# Mutational analysis of an antibody Fv against a bacteriophage protein

The target is a bacteriophage protein from Burkholderiaceae: MLPNRLNSRIADVICQTIAEERSAADTTSPAWRERCEVAQVAMFTDSDRRIFLSSIAHRRGEAAANALEQSADALRTQAIFKLARKPS

The starting Fv, numbered sequentially along each chain: VH: DVQLKQSGPGLVQPSQSLSITCTVSGFSLTSFSVHWVRQSPGKGLEWLGVIFANGNTKYNAAFISRLTISKDNSKSQVFFKMNSLQANDTGIYYCGREGFIPAMDYWGQGTSVTVSS VL: DIQMTQTTSSLSASLGDRVTISCRASQDVGYWLNWYQQKPDGTVKLLIYYESILQSGVPSRFSGSGSGTDYSLTISNLEQEDIATYFCQQYLSIPWTFGGGTKLEIK

Here is the predicted structure of the unmutated complex.
């Protein structure tokens, strides 16, 4: 788990990334709904993430939960990469 | 300080058109969708439609023949126009922002609309 | 269209009570369910999204849950400011649909 200040900055980058994607999206679509889930998981604490993904595994299967987590980890990694490129 | 402020109360004669302006602040219409719902005694809350950040729209099929949602991004205004109102269109009309999650996370104050019989 | 039903239209309770408001969907809407609070003056705010996650600024005495097609909003330790009408809403598909509402009154 990252320090609280860094977690807030990562969440801000994720929100900006999602806002850019939203500018071209049908926000009522199933694809957009799934993208919002990815972003939410990327911003959850470890305990909240585990609870949510366990629920997804129960409802949609283990493979769906794993794919969602992998996508969320990729989004989080992208956000961390963007922060490392910015001078502070 | 996300806010949606709607034009004031409307009295509409039967068969006429309703126009409501939703003026937004604290966010950009180029980045967020805006939804419209209404509340009536007979039907409760009904989703009417949405305008997306890119300007495309979707409507509830029950209203698509008489409803137009449009916007002016530079003025931060969303426009709602519904034609051919009848008495059962009486109710409170709301605009609302769809934020990070698929929900109306901020609502306008509502516009009370009465269609005289 | 997915129908959302709140069979209890009005509920009366005492301050400090725990109350549960029910919502039934005509099909399983998963975690794609929101709860809204409408105050007597008509103002509306989002309380809960993804079935159980509290919106920022919402007191922790509010909670949401679901099983199958049945969903619930629970208010523990009821306060005067909780006088309102509560609506469930599904967002699995358009049109987004709402329950008929449950008006909560303090006796």
């Amino acid at each position: 788990m990252l320090p609280n200040r860094l977690n807030s900055r990562i969440a801000d980058v994720i929100c900006q990334t999602i806002a850019e994607e939203r500018s071209a999206a049908d926000t009522t679509s199933p694809a957009w709904r799934e993208r919002c889930e990815v972003a939410q998981v990327a911003m959850f604490t470890d305990s909240d993430r585990r609870i949510f993904l366990s629920s997804i595994a129960h409802r949609r299967g283990e493979a769906a939960a794993n794919a969602l987590e992998q996508s969320a980890d990729a989004l989080r990694t992208q956000a961390i990469f963007k922060l490392a490129r910015k001078p502070s | 300080d996300v806010q949606l402020k709607q034009s004031g109360p409307g009295l509409v004669q039967p068969s006429q058109s309703l126009s409501i302006t939703c003026t937004v602040s604290g966010f950009s219409l180029t980045s967020f969708s805006v939804h419209w719902v209404r509340q009536s005694p007979g039907k409760g809350l009904e989703w009417l439609g949405v305008i997306f950040a890119n300007g495309n729209t979707k409507y509830n099929a029950a209203f698509i023949s008489r409803l137009t949602i449009s916007k002016d991004n530079s003025k931060s205004q969303v426009f709602f126009k519904m034609n051919s109102l009848q008495a059962n269109d009486t109710g409170i009309y709301y605009c609302g922002r769809e934020g990070f999650i698929p929900a109306m996370d901020y609502w306008g104050q509502g516009t009370s609309v009465t269609v005289s019989s | 269209d997915i129908q959302m039903t709140q069979t209890t239209s009005s509920l009366s309770a005492s301050l400090g009570d725990r109350v549960t408001i029910s919502c039934r969907a005509s099909q399983d809407v998963g975690y794609w369910l929101n709860w809204y609070q409408q105050k007597p003056d008509g103002t509306v705010k989002l309380l809960i999204y993804y079935e159980s996650i509290l919106q920022s600024g919402v007191p922790s005495r509010f909670s949401g849950s679901g099983s199958g097609t049945d969903y619930s909003l629970t208010i523990s330790n009821l306060e005067q400011e909780d006088i309102a009408t509560y609506f469930c809403q599904q967002y699995l598909s358009i049109p987004w649909t709402f329950g008929g509402g449950t008006k909560l009154e303090i006796k």

All structures and shifts in binding are computational predictions, untested by experiment.

## Trial 1

Heavy S31A replaces a serine whose backbone hydrogen-bonds to target R22, and heavy E98A a glutamate that bonds to target T27. The variant ranks far lower than the starting design, which remains the incumbent. Heavy A31 keeps the backbone bond, but heavy A98 has no stable contact, making the lost glutamate the likelier cause.

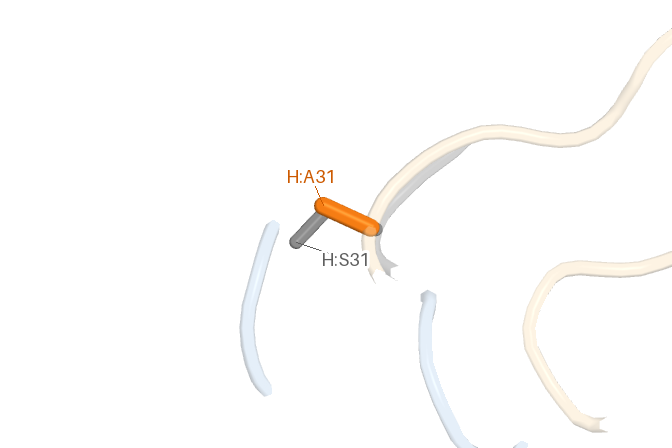
Heavy S31A, with no target residue near enough to draw; close-ups show old side chains gray, new ones orange and target residues blue. In every panel, a dashed line is a polar contact in that particular model; the text goes by what most predictions agree on, which may be fewer bonds.

## Trial 2

Heavy S33G removes a hydroxyl at a position bonded to target T27, while heavy F100M replaces a ring against target C15. The pair is expected to reduce affinity. Methionine reaches target C15 and I18, but glycine forms no bond. Either the missing bond or the missing ring could be responsible.

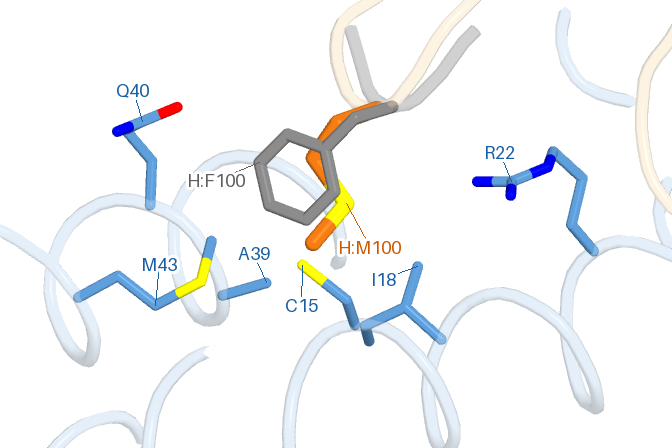
Heavy F100M among target C15, I18, Q40 and M43.

## Trial 3

Heavy A53G trims a residue resting on target S23, and heavy G99F enlarges one that grazes target R22. The variant scores above the incumbent and replaces it. Both new residues only brush those partners, while heavy E98 now packs against target T27. The benefit may therefore come indirectly, through loop shape.

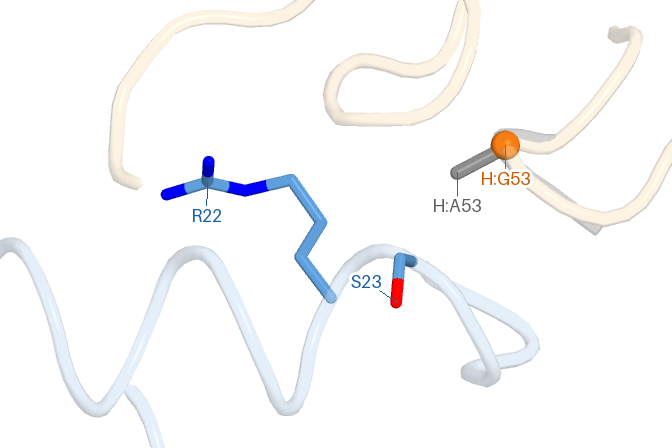
Heavy A53G beside target R22 and S23.

## Trial 4

Heavy F32L replaces a ring lying against target R22, and light I53L reshapes a side chain on target Q40 and F44. The result ranks far lower. Heavy L32 scarcely reaches the arginine, light L53 shifts to target F52, and heavy I101 leaves target C36. Leucine is also hydrophobic, so the fault plausibly lies in shape.

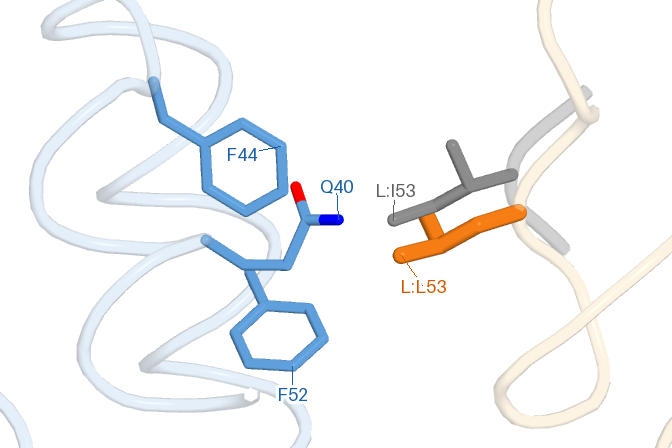
Light I53L with target Q40, F44 and F52.

## Trial 5

Heavy S31Y enlarges the residue whose backbone bonds to target R22, while light Y31N shrinks one lying on target I56 and R59. Together they are expected to enhance affinity, and both are carried forward. Heavy Y31 keeps the bond and covers target A19, E20 and S23, whereas light N31 only skims target I56, R59 and R60. Added helix coverage or a better-fitting small polar residue could explain the gain.

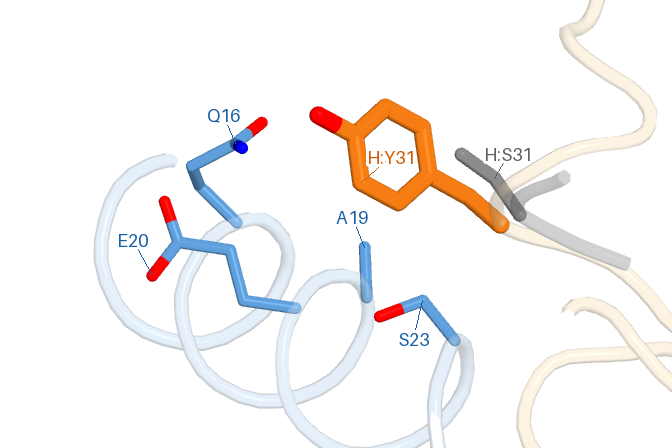
Heavy S31Y alongside target Q16, A19, E20 and S23.

## Trial 6

Heavy K58H and light E51W replace the salt-bridge partners of target D26 and R59, respectively. The variant scores far below the incumbent, and no reliable bound structure emerges. Mostly neutral histidine and bulky tryptophan probably cannot stand in for complementary charges.

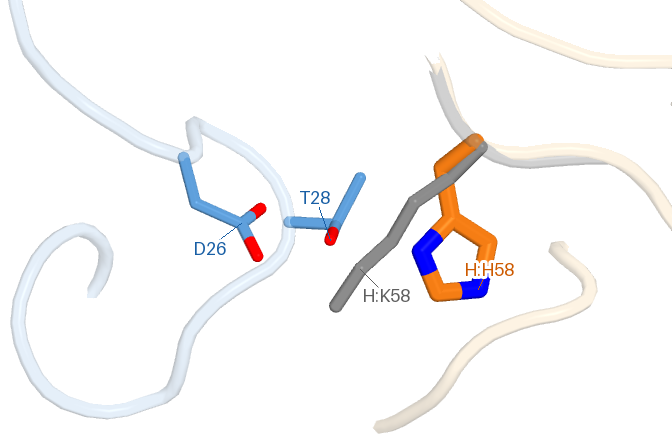
Heavy K58H, overlaid on the earlier pose, with target D26 and T28.

## Trial 7

Heavy F52R replaces a ring spanning target D26, T27 and T28, and heavy F99E one that brushes target R22. This pair ranks far lower. Its placement is too uncertain to assign contacts, though the cost of partly burying new charges is a possible reason.

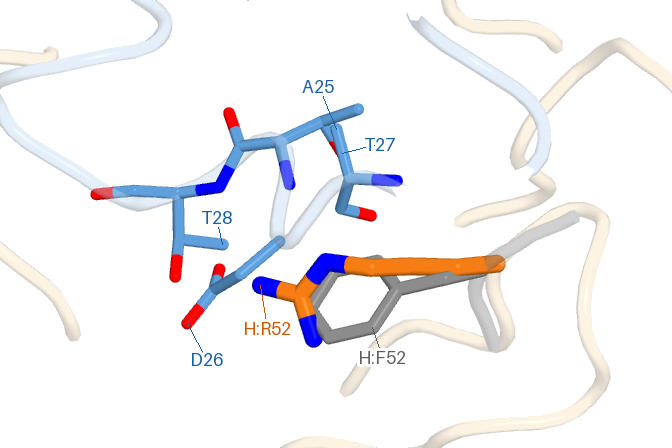
Heavy F52R, overlaid on the earlier pose, with target A25 through T28.

## Trial 8

Light Q55Y alters a position without stable target contact, and light Y91F removes the hydroxyl from a ring against target R33. Ranking higher, the variant becomes the incumbent. Light Y55 still makes no lasting contact, and light F91 keeps its packing. Elsewhere, heavy F100 gains a backbone bond to target R22, heavy P102 meets target C36, and light N31 bonds to target E37. These changes suggest that the loops settle differently, although neither mutation can be credited alone.

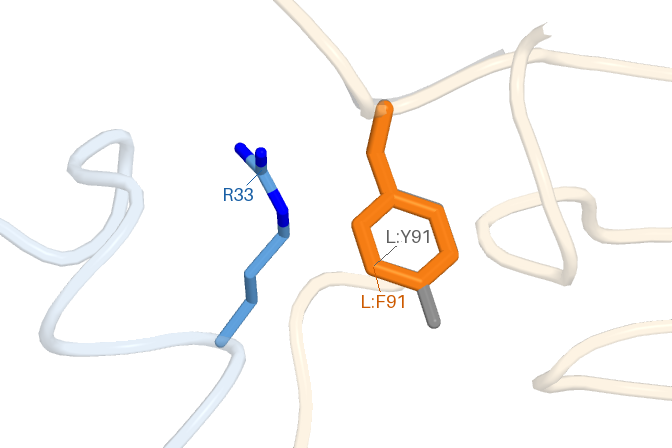
Light Y91F next to target R33.

## Trial 9

Heavy S33L replaces a hydrogen-bond partner of target T27, and heavy F52T the ring across target D26 to T28. A large reduction in affinity is expected. Leucine turns to target R22, threonine hardly meets target T27, and heavy N54 loses its backbone bond with target S23. The grip on this target loop appears to loosen.

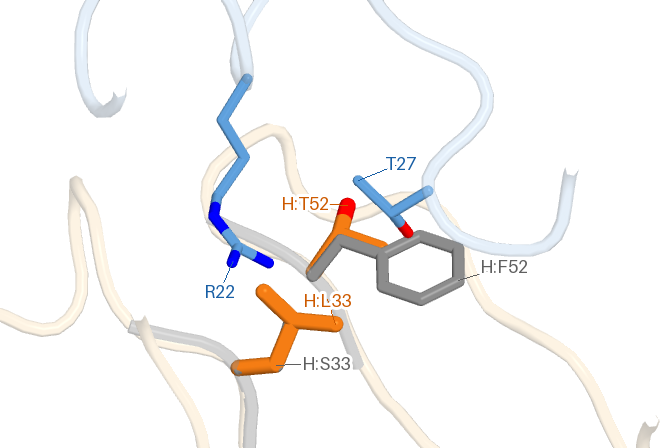
Heavy F52T and S33L near target R22 and T27, with the old binder overlaid on the new pose.

## Trial 10

Heavy F100Y adds a hydroxyl to a ring nestled among target C15, I18, A39, Q40 and M43, while light D28W replaces a salt-bridge partner of target R59. The variant scores below the incumbent. Tyrosine bonds to target Q40 but packs only against target M43, and tryptophan lies on target R60. A polar group may suit this largely nonpolar pocket poorly, and the lost charge pair may also matter.

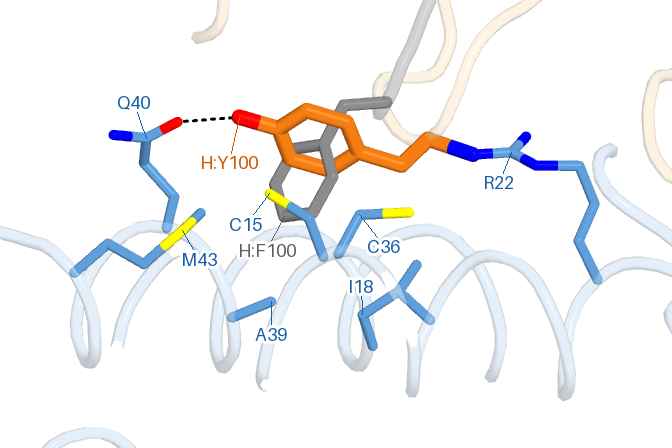
Heavy F100Y amid target C15, I18, A39, Q40 and M43.

## Trial 11

Heavy F32L again replaces the ring on target R22, now with light G30I at a glycine that grazes target R59. The design ranks far lower and cannot be placed reliably on the target. Heavy F32L is shared with trial 4, which casts suspicion on it without isolating its effect.

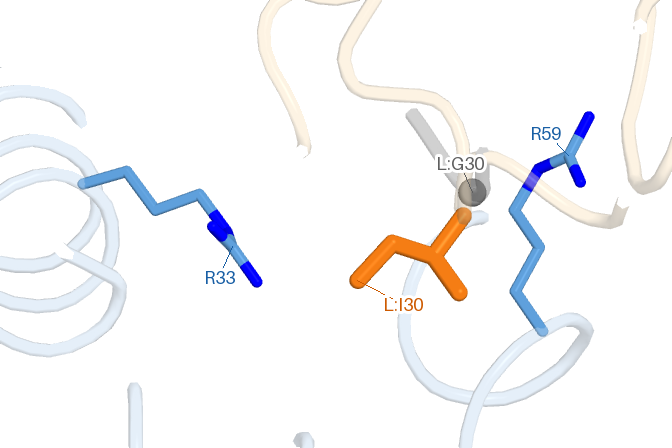
Light G30I, overlaid on the earlier pose, with target R33 and R59.

## Trial 12

Heavy Y31I replaces the ring over target A19, E20 and S23, and light L92M a residue whose backbone bonds to target R33. The variant scores about level with the incumbent, which stays. Isoleucine touches only target A19, while methionine preserves the backbone bond. The tyrosine's broader coverage may thus be dispensable, unless methionine compensates.

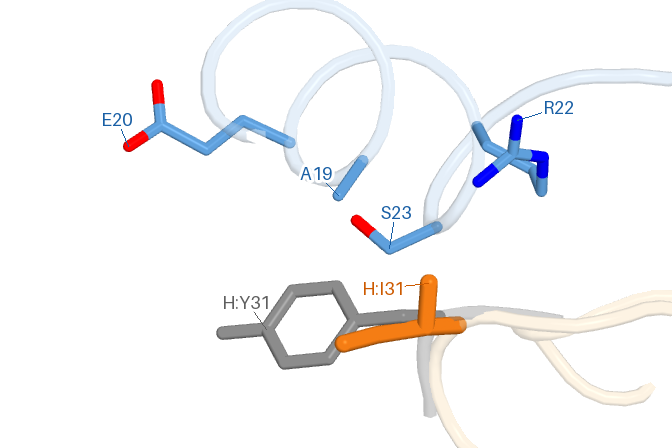
Heavy Y31I with target A19, E20, R22 and S23.

## Trial 13

Heavy Y31R replaces the same helix-covering ring, and light N31Y restores tyrosine where asparagine bonds to target E37 and R60. The combination is expected to reduce affinity. Arginine retains target A19 and the backbone bond to target R22, while tyrosine trades both hydrogen bonds for packing on target I56. Since reduced coverage at heavy 31 is tolerated in trial 12, the light mutation seems the likelier cause.

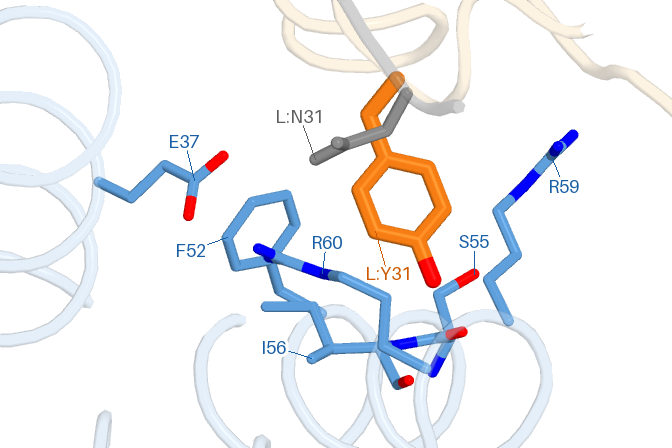
Light N31Y near target E37, I56, R59 and R60.

## Trial 14

Heavy K58R exchanges the cation paired with target D26, and light I53V shortens a side chain on target Q40, F44 and F52. The ranking is essentially unchanged, and neither mutation is kept. Arginine maintains the salt bridge, and valine still meets both target phenylalanines. Preserving charge and branching near the backbone apparently suffices.

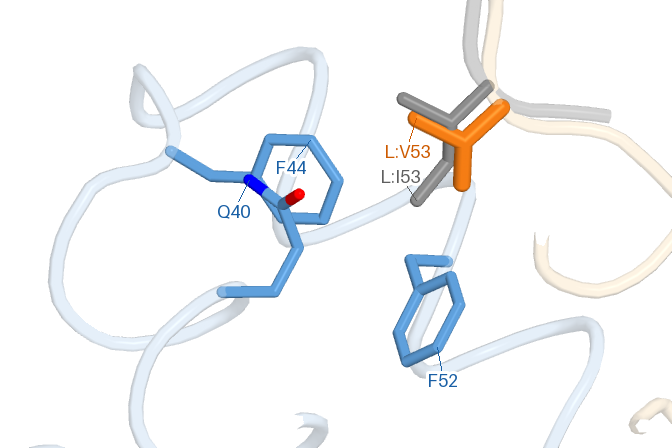
Light I53V beside target Q40, F44 and F52.

## Trial 15

Light N31I replaces the amide bonded to target E37 and R60. Light Y50R replaces a tyrosine that bonds to the backbone of target R33 and E37 and rests on target C36, E37 and F52. The pair scores far below the incumbent. Isoleucine lies against target R59 and arginine bonds to target Q40, while light D28 loses its salt bridge and light W32 its bond to target E37. Disruption of this polar network probably accounts for the drop.

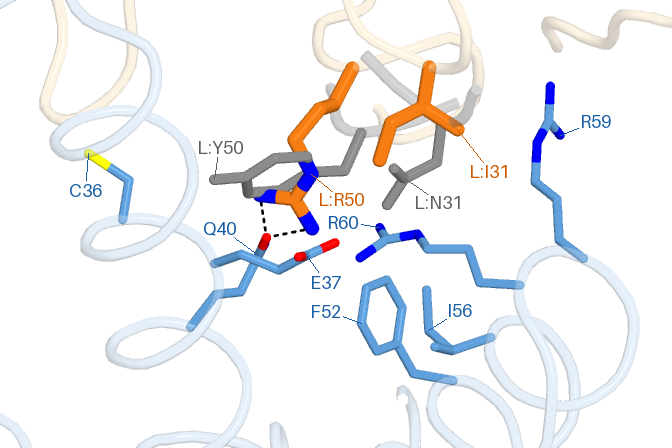
Light Y50R and N31I with target E37, Q40, R59 and R60.

## Trial 16

Heavy Y31P replaces the ring on target A19, E20 and S23, and light G30S the glycine skimming target R59. The variant ranks far lower. Proline keeps target A19 and the backbone bond, serine makes no stable contact, and the contacts gained in trial 8 disappear. Proline's rigidity or the loss of glycine's flexibility may distort the loops.

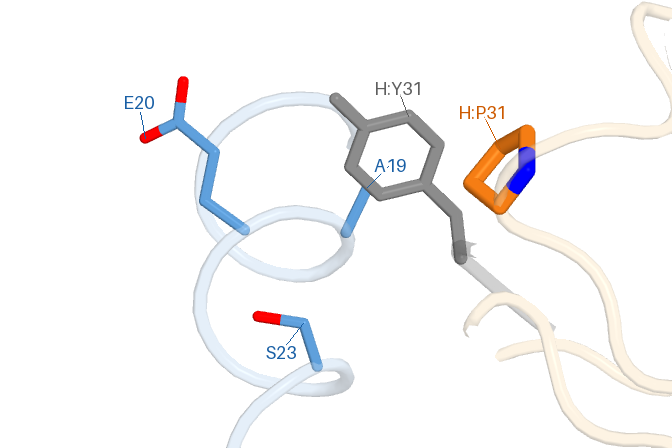
Heavy Y31P alongside target A19, E20 and S23.

## What the target favors

The best design is that of trial 8, which ranks far higher than the start and carries heavy S31Y, A53G and G99F with light Y31N, Q55Y and Y91F: VH: DVQLKQSGPGLVQPSQSLSITCTVSGFSLTYFSVHWVRQSPGKGLEWLGVIFGNGNTKYNAAFISRLTISKDNSKSQVFFKMNSLQANDTGIYYCGREFFIPAMDYWGQGTSVTVSS VL: DIQMTQTTSSLSASLGDRVTISCRASQDVGNWLNWYQQKPDGTVKLLIYYESILYSGVPSRFSGSGSGTDYSLTISNLEQEDIATYFCQQFLSIPWTFGGGTKLEIK

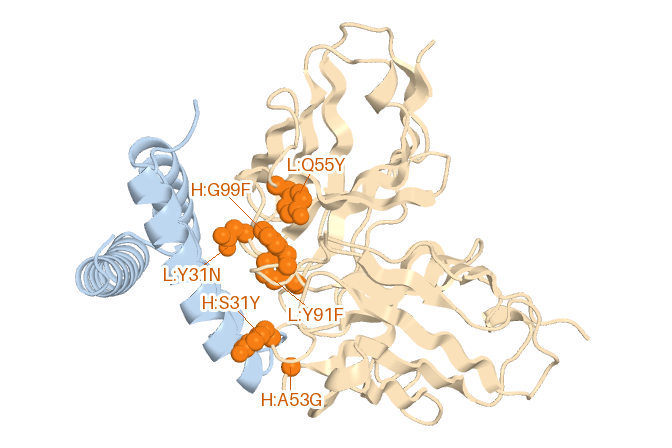
The final complex, with the target pale blue, the binder pale orange and side chains that differ from the start as orange spheres.

Because mutations come in pairs, preferences at single positions are inferences. On the heavy chain, the predictions favor phenylalanines: heavy F32 against target R22, heavy F52 across target D26 to T28, and heavy F100 in the pocket around target I18 and M43. They also favor hydrogen bonds from heavy S33 and E98 to target T27, and lysine or arginine at heavy 58 opposite target D26. Heavy 31 accommodates tyrosine or isoleucine.

On the light chain, they favor acidic D28 and E51 around target R59, with light N31, W32 and Y50 hydrogen-bonding around target E37. Light 53 suits isoleucine or valine against target F44 and F52, and light F91 supplies a ring against target R33.

The changes to avoid, by these predictions, are removing the salt bridges or the bonds to target T27, replacing the contacting rings with smaller or charged residues, enlarging light N31, and restricting the loops with proline at heavy 31 or a side chain at light G30.